# Editing a minibinder against a bacterial peptidyl-prolyl cis-trans isomerase

The target was a bacterial peptidyl-prolyl cis-trans isomerase.

Target sequence: MANPAQFSATDVVLGTGTEAASGKTATVTYTGWLYSDTATDHKGTQFDAGTFTFTLGQNQVIAGFEQGVLGMKVGGKRTLLIPSSMGYGATANGAIPANSGLVFDVALTAVQ

Starting binder: SPNLTEEEKEMIEAFDGLYSNEFLFAFVEGKITVEEFDKVMPENPSELKKEQIENLKKLREKFLKELQ

Here is the predicted structure of the unmutated complex.
Amino acid sequence: MANPAQFSATDVVLGTGTEAASGKTATVTYTGWLYSDTATDHKGTQFDAGTFTFTLGQNQVIAGFEQGVLGMKVGGKRTLLIPSSMGYGATANGAIPANSGLVFDVALTAVQ
Amino acid sequence: SPNLTEEEKEMIEAFDGLYSNEFLFAFVEGKITVEEFDKVMPENPSELKKEQIENLKKLREKFLKELQ
Repeated sequence: MANPAQFSATDVVLGTGTEAASGKTATVTYTGWLYSDTATDHKGTQFDAGTFTFTLGQNQVIAGFEQGVLGMKVGGKRTLLIPSSMGYGATANGAIPANSGLVFDVALTAVQ
Repeated sequence: SPNLTEEEKEMIEAFDGLYSNEFLFAFVEGKITVEEFDKVMPENPSELKKEQIENLKKLREKFLKELQ
């Protein structure tokens, strides 16, 4: 399966609000795709989109998503490239084949 | 201690979304309460996601009964 060479989090929009620090509860809107070697933006098949609330630092979400949201400020947007080792690894997970890299667009809407 | 069958593990791992597998297994095994789990839920889940969540809760109920 296709994977990015390394984890990356690229700020598309810098936020100006509250920082998503460890121990904080973050609310995000997101879209997730399988990583594609051939797409210019690396966005392959979309597997999910939605609004999600979680507490940073408690292993509630996959490691790459947590690392990608950490340090964002409310109002910010990032594009995350997540190697499978920071995603679901060698385990297939629903629409995500084993050893799949992931791409997320993430917007941080609230921190509490 | 009770063990999840391979079919049950596959159901947990078939969940699409952001949750880590460790969080989902902890929920099913009763290490996380329903109240704690519900704080991490998507705001407007698709019908598929609603069904997957319901199935996790049913598996949790089954697992907890088997602990007794």

All structures and binding changes described here were predicted by computation, not observed in an experiment.

## Asp16Leu and Leu18Ile

Changing aspartate 16 to leucine and leucine 18 to isoleucine in the binder was expected to lower affinity sharply. Leu18 had nestled among the target's Tyr30, Phe52, Val61, Phe65 and Phe104, while Asp16 only grazed the surface. Isoleucine branches closer to the backbone and may have fitted that hydrophobic pocket poorly, but no reliable bound structure emerged to check this.

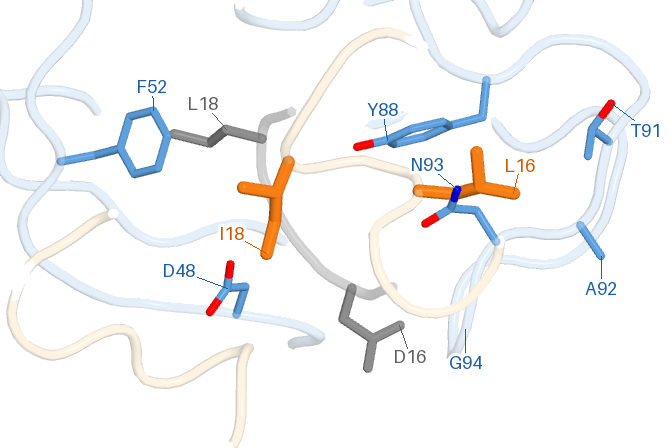
Leu18Ile and Asp16Leu overlaid on the earlier pose, with old side chains gray, new ones orange and target residues, including Phe52 and Tyr88, blue. The close-ups each come from a single predicted structure, whose polar contacts are dashed; the text counts only contacts that most of the models share.

## Phe15Tyr, Asp16Asn, Glu22Arg and Glu43Tyr

Phenylalanine 15 to tyrosine, aspartate 16 to asparagine, glutamate 22 to arginine and glutamate 43 to tyrosine gave a far worse prediction than the starting design. Only Glu43 had been firmly engaged, lying against the target's Thr51 and sharing a backbone hydrogen bond with it. The new design could not be placed confidently, leaving the cause unclear.

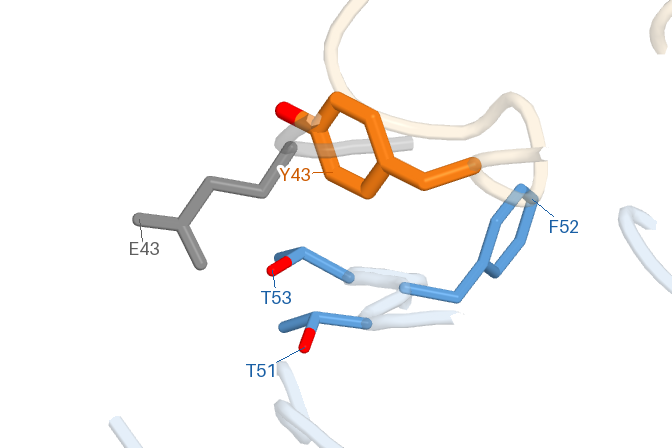
Glu43Tyr overlaid on the earlier pose beside target Thr51, Phe52 and Thr53.

## Phe15Leu and Glu22Thr

Against the target, phenylalanine 15 to leucine and glutamate 22 to threonine made for about the same predicted binding. Leu15 hydrogen-bonded through its backbone to the target's Asn93, and Thr22 brushed target Asn59 just as glutamate had. Neither original side chain seemed essential, and the starting design remained the running best.

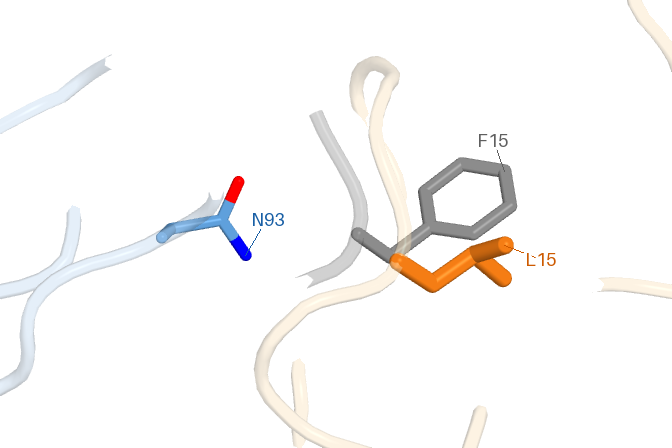
Phe15Leu beside target Asn93.

## Ser20Tyr, Asn21Tyr, Phe23Thr and Lys39Tyr

Serine 20 to tyrosine, asparagine 21 to tyrosine, phenylalanine 23 to threonine and lysine 39 to tyrosine were expected to weaken binding greatly. Ser20 had sat against the target's Val61, hydrogen-bonded to the backbone of its Asn59 and Gln60. A tyrosine may not have fitted there, though Asn21 and Phe23 had also held contacts, and the modelled complex was too uncertain to separate the effects.

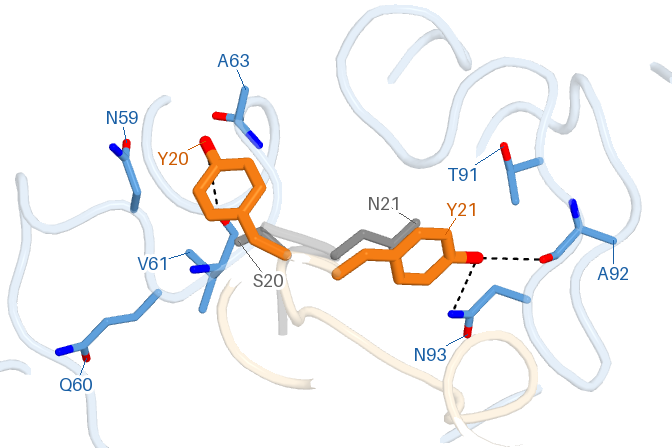
Ser20Tyr and Asn21Tyr near target Asn59, Gln60, Val61 and Asn93.

## Glu13Asp, Ala14Met, Gly17Lys and Ser20Ala

With glutamate 13 to aspartate, alanine 14 to methionine, glycine 17 to lysine and serine 20 to alanine, predicted binding fell far below the running best. No dependable pose remained. Alanine lacks the hydroxyl that Ser20 had offered the target's Asn59, and lysine may have strained the loop where Gly17's backbone met target Tyr88.

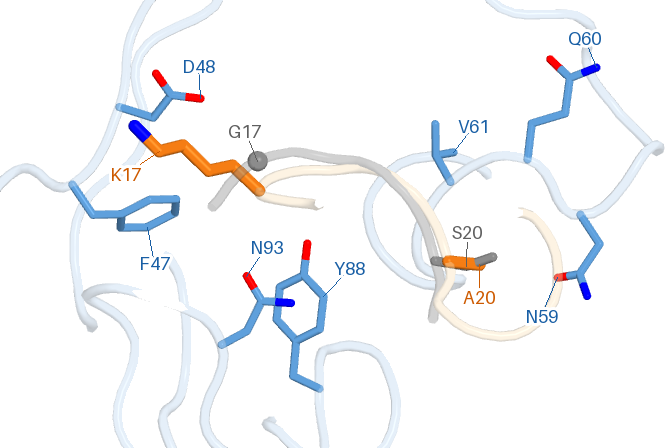
Ser20Ala and Gly17Lys with target Asp48, Asn59, Val61 and Tyr88.

## Glu22Tyr and Pro42Tyr

Glutamate 22 to tyrosine and proline 42 to tyrosine made for a better predicted binder. Tyr22 rested against the target's Asn59, which glutamate had hardly reached, plausibly because a ring offers a broader surface. Tyr42 found no steady partner, but nearby binder Asn44 gained contact with target Phe52 and a hydrogen bond to the Thr53 backbone, while binder Val40 left Phe52. Either edit could have helped, and both were carried forward.

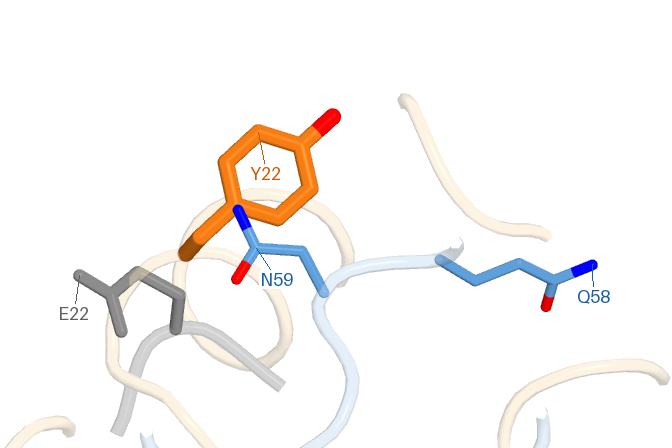
Glu22Tyr beside target Gln58 and Asn59.

## Ser20Tyr and Asn44Trp

Changing serine 20 to tyrosine and asparagine 44 to tryptophan was expected to cut affinity severely. Both small polar residues had hydrogen-bonded to the target's backbone. Bulky rings may have disrupted those close approaches, though the design had no trustworthy pose to inspect.

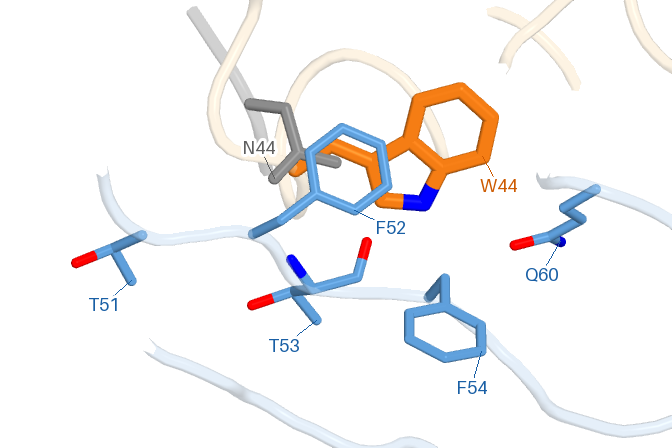
Asn44Trp overlaid on the earlier pose near target Phe52 and Thr53.

## Ser20Tyr and Asn44Glu

Serine 20 to tyrosine with asparagine 44 to glutamate was computed to be far worse than the running best. Again, no clear binding arrangement emerged. Tyr20 had now fared badly with three different sets of edits, suggesting crowding near the target's Val61, although it had not been tested alone.

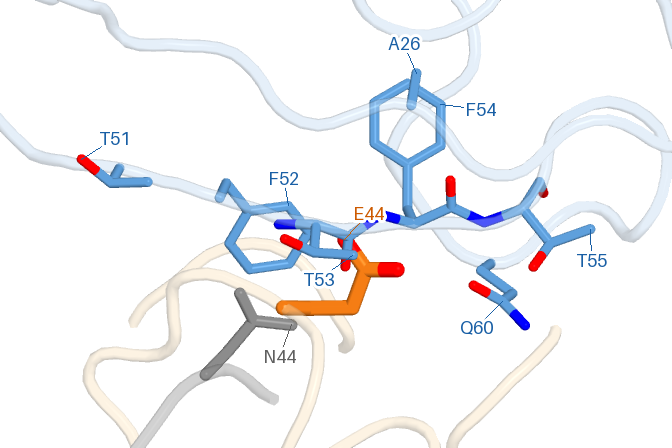
Asn44Glu overlaid on the earlier pose near target Phe52, Thr53 and Phe54.

## Leu18Ile and Phe23Leu

Leucine 18 to isoleucine and phenylalanine 23 to leucine made for a much poorer predicted binder. The edits reshaped the pocket residue and removed a ring that had leaned on the target's Gln60. The new contacts were uncertain, but the result added to the suspicion that isoleucine suited the pocket badly.

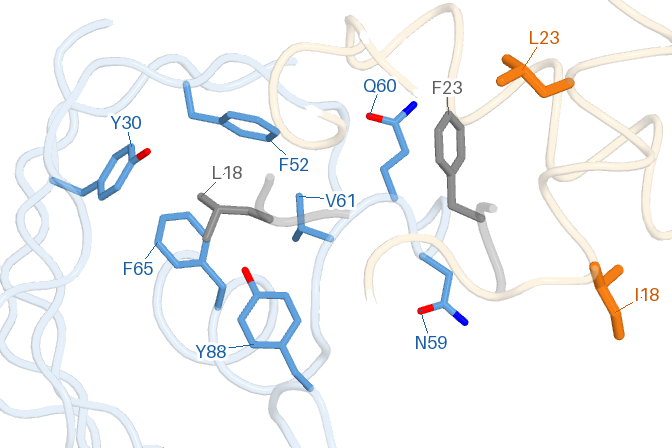
Leu18Ile and Phe23Leu overlaid on the earlier pose with target Tyr30, Phe52, Gln60 and Phe65.

## Phe15His and Gly17Leu

Phenylalanine 15 to histidine and glycine 17 to leucine were expected to lower affinity steeply. The original residues had used their backbones to hydrogen-bond to the target's Asn93 and Tyr88, respectively, and no convincing complex survived their replacement. Glycine permits turns that other residues resist, which could explain why both designs lacking Gly17 suffered.

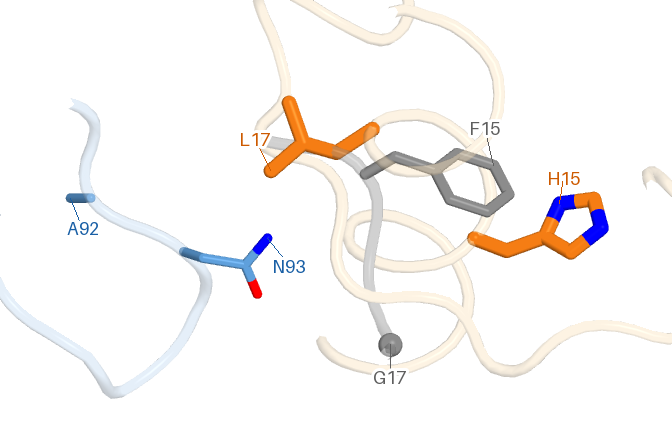
Phe15His and Gly17Leu overlaid on the earlier pose near target Ala92 and Asn93.

## Glu13Arg, Ala14Val, Asp16Glu and Tyr22Leu

Glutamate 13 to arginine, alanine 14 to valine, aspartate 16 to glutamate and tyrosine 22 to leucine left modelled binding far behind the running best. Glu13 had hydrogen-bonded to the target's Thr91, and Tyr22 had lain against target Asn59. Losing either might have mattered, but without a credible pose the cause stayed open.

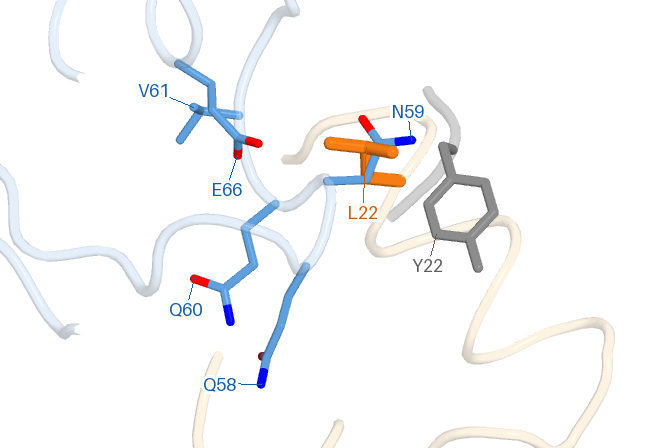
Tyr22Leu overlaid on the earlier pose beside target Gln58, Asn59 and Gln60.

## Tyr19Gln and Glu54Lys

Against the target, tyrosine 19 to glutamine and glutamate 54 to lysine made for a stronger predicted binder. Gln19 kept contact with the target's Phe52, and Lys54 had no lasting partner, so the edited sites did not explain the gain. Elsewhere, binder Val40 and Tyr42 settled against Phe52 and binder Met41 formed a backbone hydrogen bond with target Thr53, while binder Glu13 and Asn44 lost contacts. Both edits joined the running best.

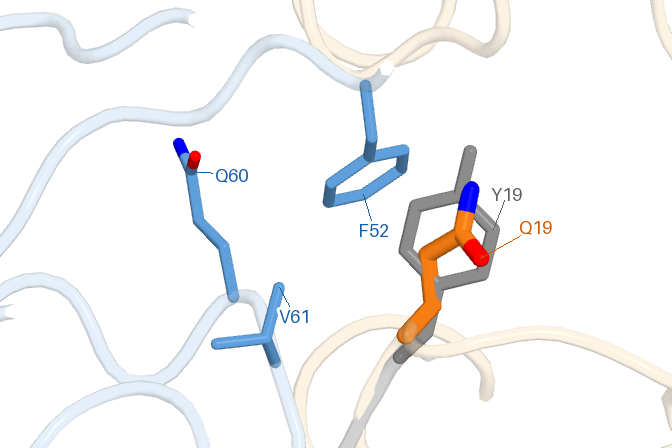
Tyr19Gln with target Phe52, Gln60 and Val61.

## Ala14Phe and Phe23Val

Alanine 14 to phenylalanine and phenylalanine 23 to valine were expected to reduce affinity drastically. The binder's placement became unreliable. A ring at position 14 may have crowded the target's loop from Ala92 to Gly94, or valine may have been too short to cover target Gln60.

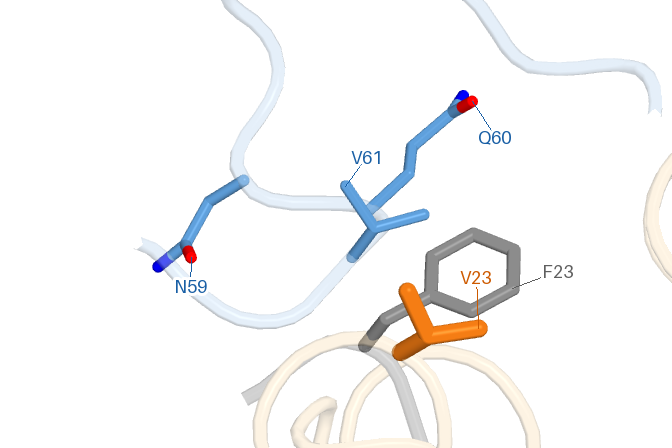
Phe23Val overlaid on the earlier pose near target Asn59, Gln60 and Val61.

## Asp16Glu, Tyr22Phe, Phe23Leu and Tyr42Asn

Aspartate 16 to glutamate, tyrosine 22 to phenylalanine, phenylalanine 23 to leucine and tyrosine 42 to asparagine gave a far worse prediction than the running best. The old residues had touched the target's Gly94, Asn59, Gln60 and Phe52, respectively; their replacements could not be located with confidence. Every design replacing Phe23 had fared badly, though always with other edits present.

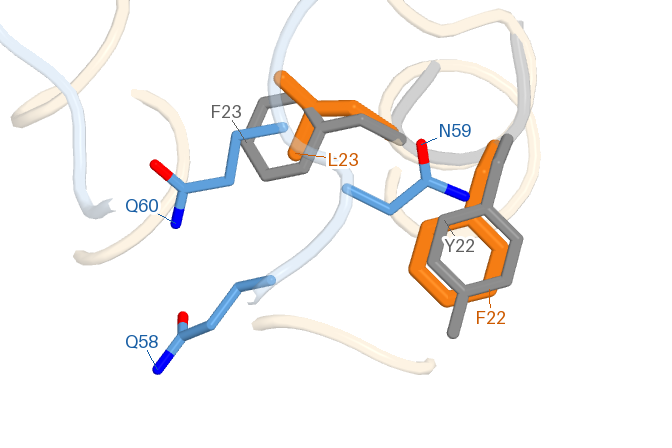
Tyr22Phe and Phe23Leu overlaid on the earlier pose beside target Asn59 and Gln60.

## Glu13Thr, Gln19Leu, Tyr22Thr and Tyr42Trp

Glutamate 13 to threonine, glutamine 19 to leucine, tyrosine 22 to threonine and tyrosine 42 to tryptophan made for a weaker predicted binder. Thr13, Leu19 and Trp42 all gained hydrogen bonds, the last with the target's Tyr30. However, Thr22 only skimmed target Asn59, and binder Phe15 lost its bond to target Asn93. The added hydrogen bonds evidently did not guarantee an improvement.

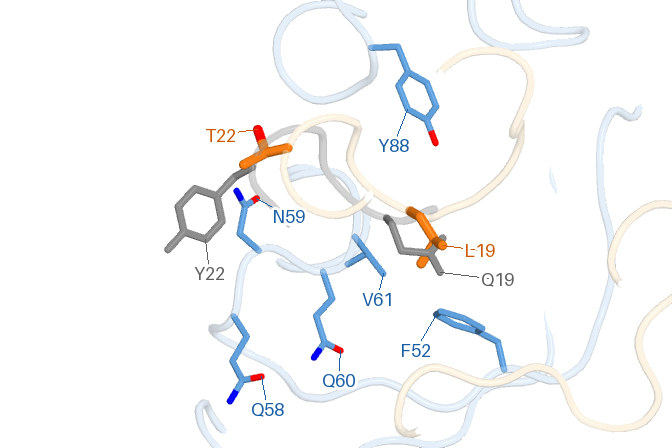
Gln19Leu and Tyr22Thr with target Phe52, Asn59 and Tyr88.

## Asp16Ile and Leu18Pro

Changing aspartate 16 to isoleucine and leucine 18 to proline was expected to lower affinity. Position 16 traded the target's Gly94 for its Asp48. Pro18 stayed in the pocket and kept the backbone hydrogen bond to target Ile62, but no longer reached Phe104. Binder Tyr42 gained contacts with target Tyr30 and Gly50, while binder Phe15, Val40 and Met41 lost contacts, suggesting a less favorable seating.

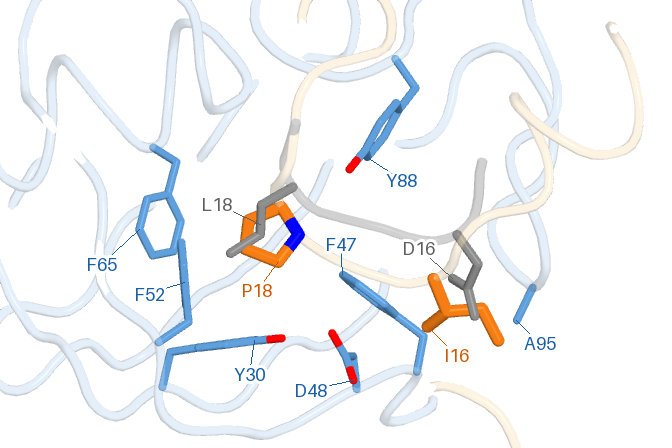
Leu18Pro and Asp16Ile with target Tyr30, Asp48, Phe52 and Phe65.

## Ala14Gly, Asp16Ile, Leu18Pro and Tyr42Pro

Alanine 14 to glycine, aspartate 16 to isoleucine, leucine 18 to proline and tyrosine 42 to proline were predicted to improve on the running best. Pro18 now reached the target's Phe104 as well as Tyr30, Phe52 and Phe65, and Ile16 lay against target Phe47 and Asp48. Both placed nonpolar surface against aromatic rings.

Gly14 and Pro42 touched the target only lightly, yet they alone distinguished this design from the previous one. One or both may have let the binding loop settle more snugly. All four edits were kept.

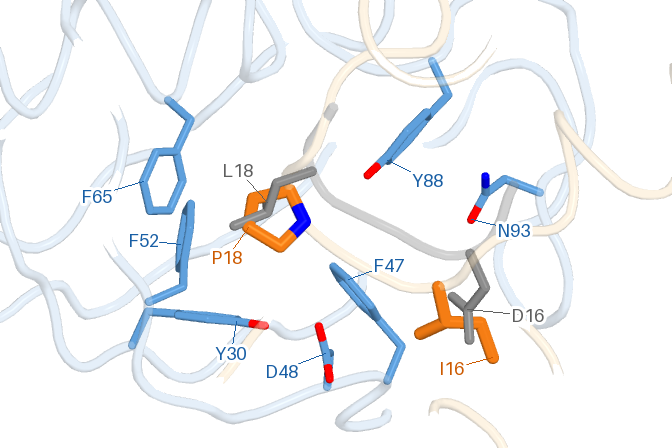
Leu18Pro and Asp16Ile with target Tyr30, Phe47, Asp48 and Phe52.

## Phe15Thr, Pro18Trp, Tyr22Thr and Lys49Arg

Phenylalanine 15 to threonine, proline 18 to tryptophan, tyrosine 22 to threonine and lysine 49 to arginine made for a far worse modelled binder. No reliable pose was found. Tryptophan was plausibly too large for the pocket, though the edits also replaced the binder's partners for target Asn59 and Asp48.

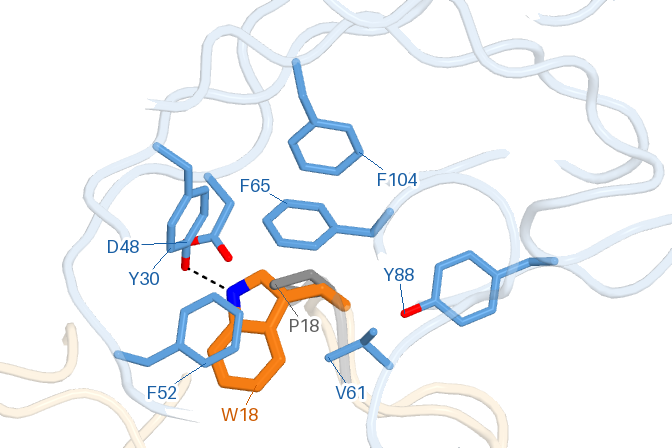
Pro18Trp with target Tyr30, Phe52, Phe65 and Phe104.

## Glu13Gln and Lys49Asp

Glutamate 13 to glutamine and lysine 49 to aspartate were expected to weaken binding. Gln13 preserved the contacts with the target's Thr91 and Asn93, but Asp49 lost the salt bridge that lysine had made with target Asp48. That charge reversal was the likelier cause, and neither edit was kept.

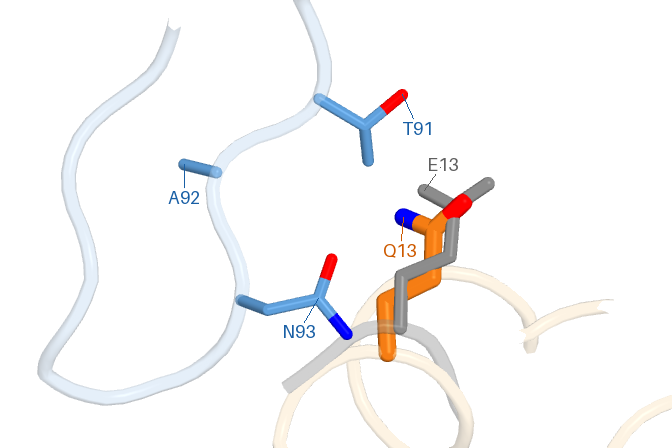
Glu13Gln beside target Thr91, Ala92 and Asn93.

## The final design

The best design overall carried alanine 14 to glycine, aspartate 16 to isoleucine, leucine 18 to proline, tyrosine 19 to glutamine, glutamate 22 to tyrosine and glutamate 54 to lysine, with position 42 back at its original proline. It was predicted to bind far better than the starting design, through a confidently modelled interface.

Final binder: SPNLTEEEKEMIEGFIGPQSNYFLFAFVEGKITVEEFDKVMPENPSELKKEQIKNLKKLREKFLKELQ

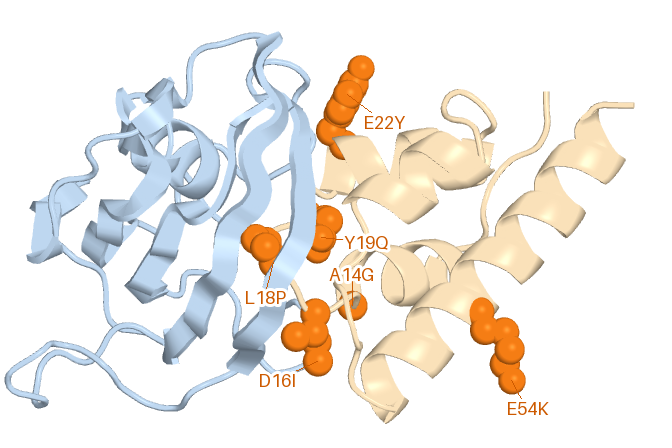
The final complex, with the target pale blue, the binder pale orange and side chains that differ from the start as orange spheres.

## What this target wants from a binder

The predictions favored a compact nonpolar residue at binder position 18, in the pocket formed by the target's Tyr30, Phe52, Phe65 and Phe104. Leucine fitted, while proline paired with a hydrophobic Ile16 came out ahead only when Gly14 and Pro42 accompanied them. On either side, the small Gly17 and Ser20 supplied hydrogen bonds to target Tyr88, Asn59 and Gln60.

Around that core, the favored binder had aromatic Tyr22 and Phe23 against target Asn59 and Gln60, and a positive Lys49 opposite target Asp48. Its nonpolar Val40 met target Phe52, and its positions 13, 15 and 43 added backbone hydrogen bonds.

The predictions argued against isoleucine or tryptophan at binder position 18, larger residues at 14, 17 or 20, alanine at 20, smaller residues at 23 and a negative charge at 49. Because every design combined edits, each of these preferences remains an inference.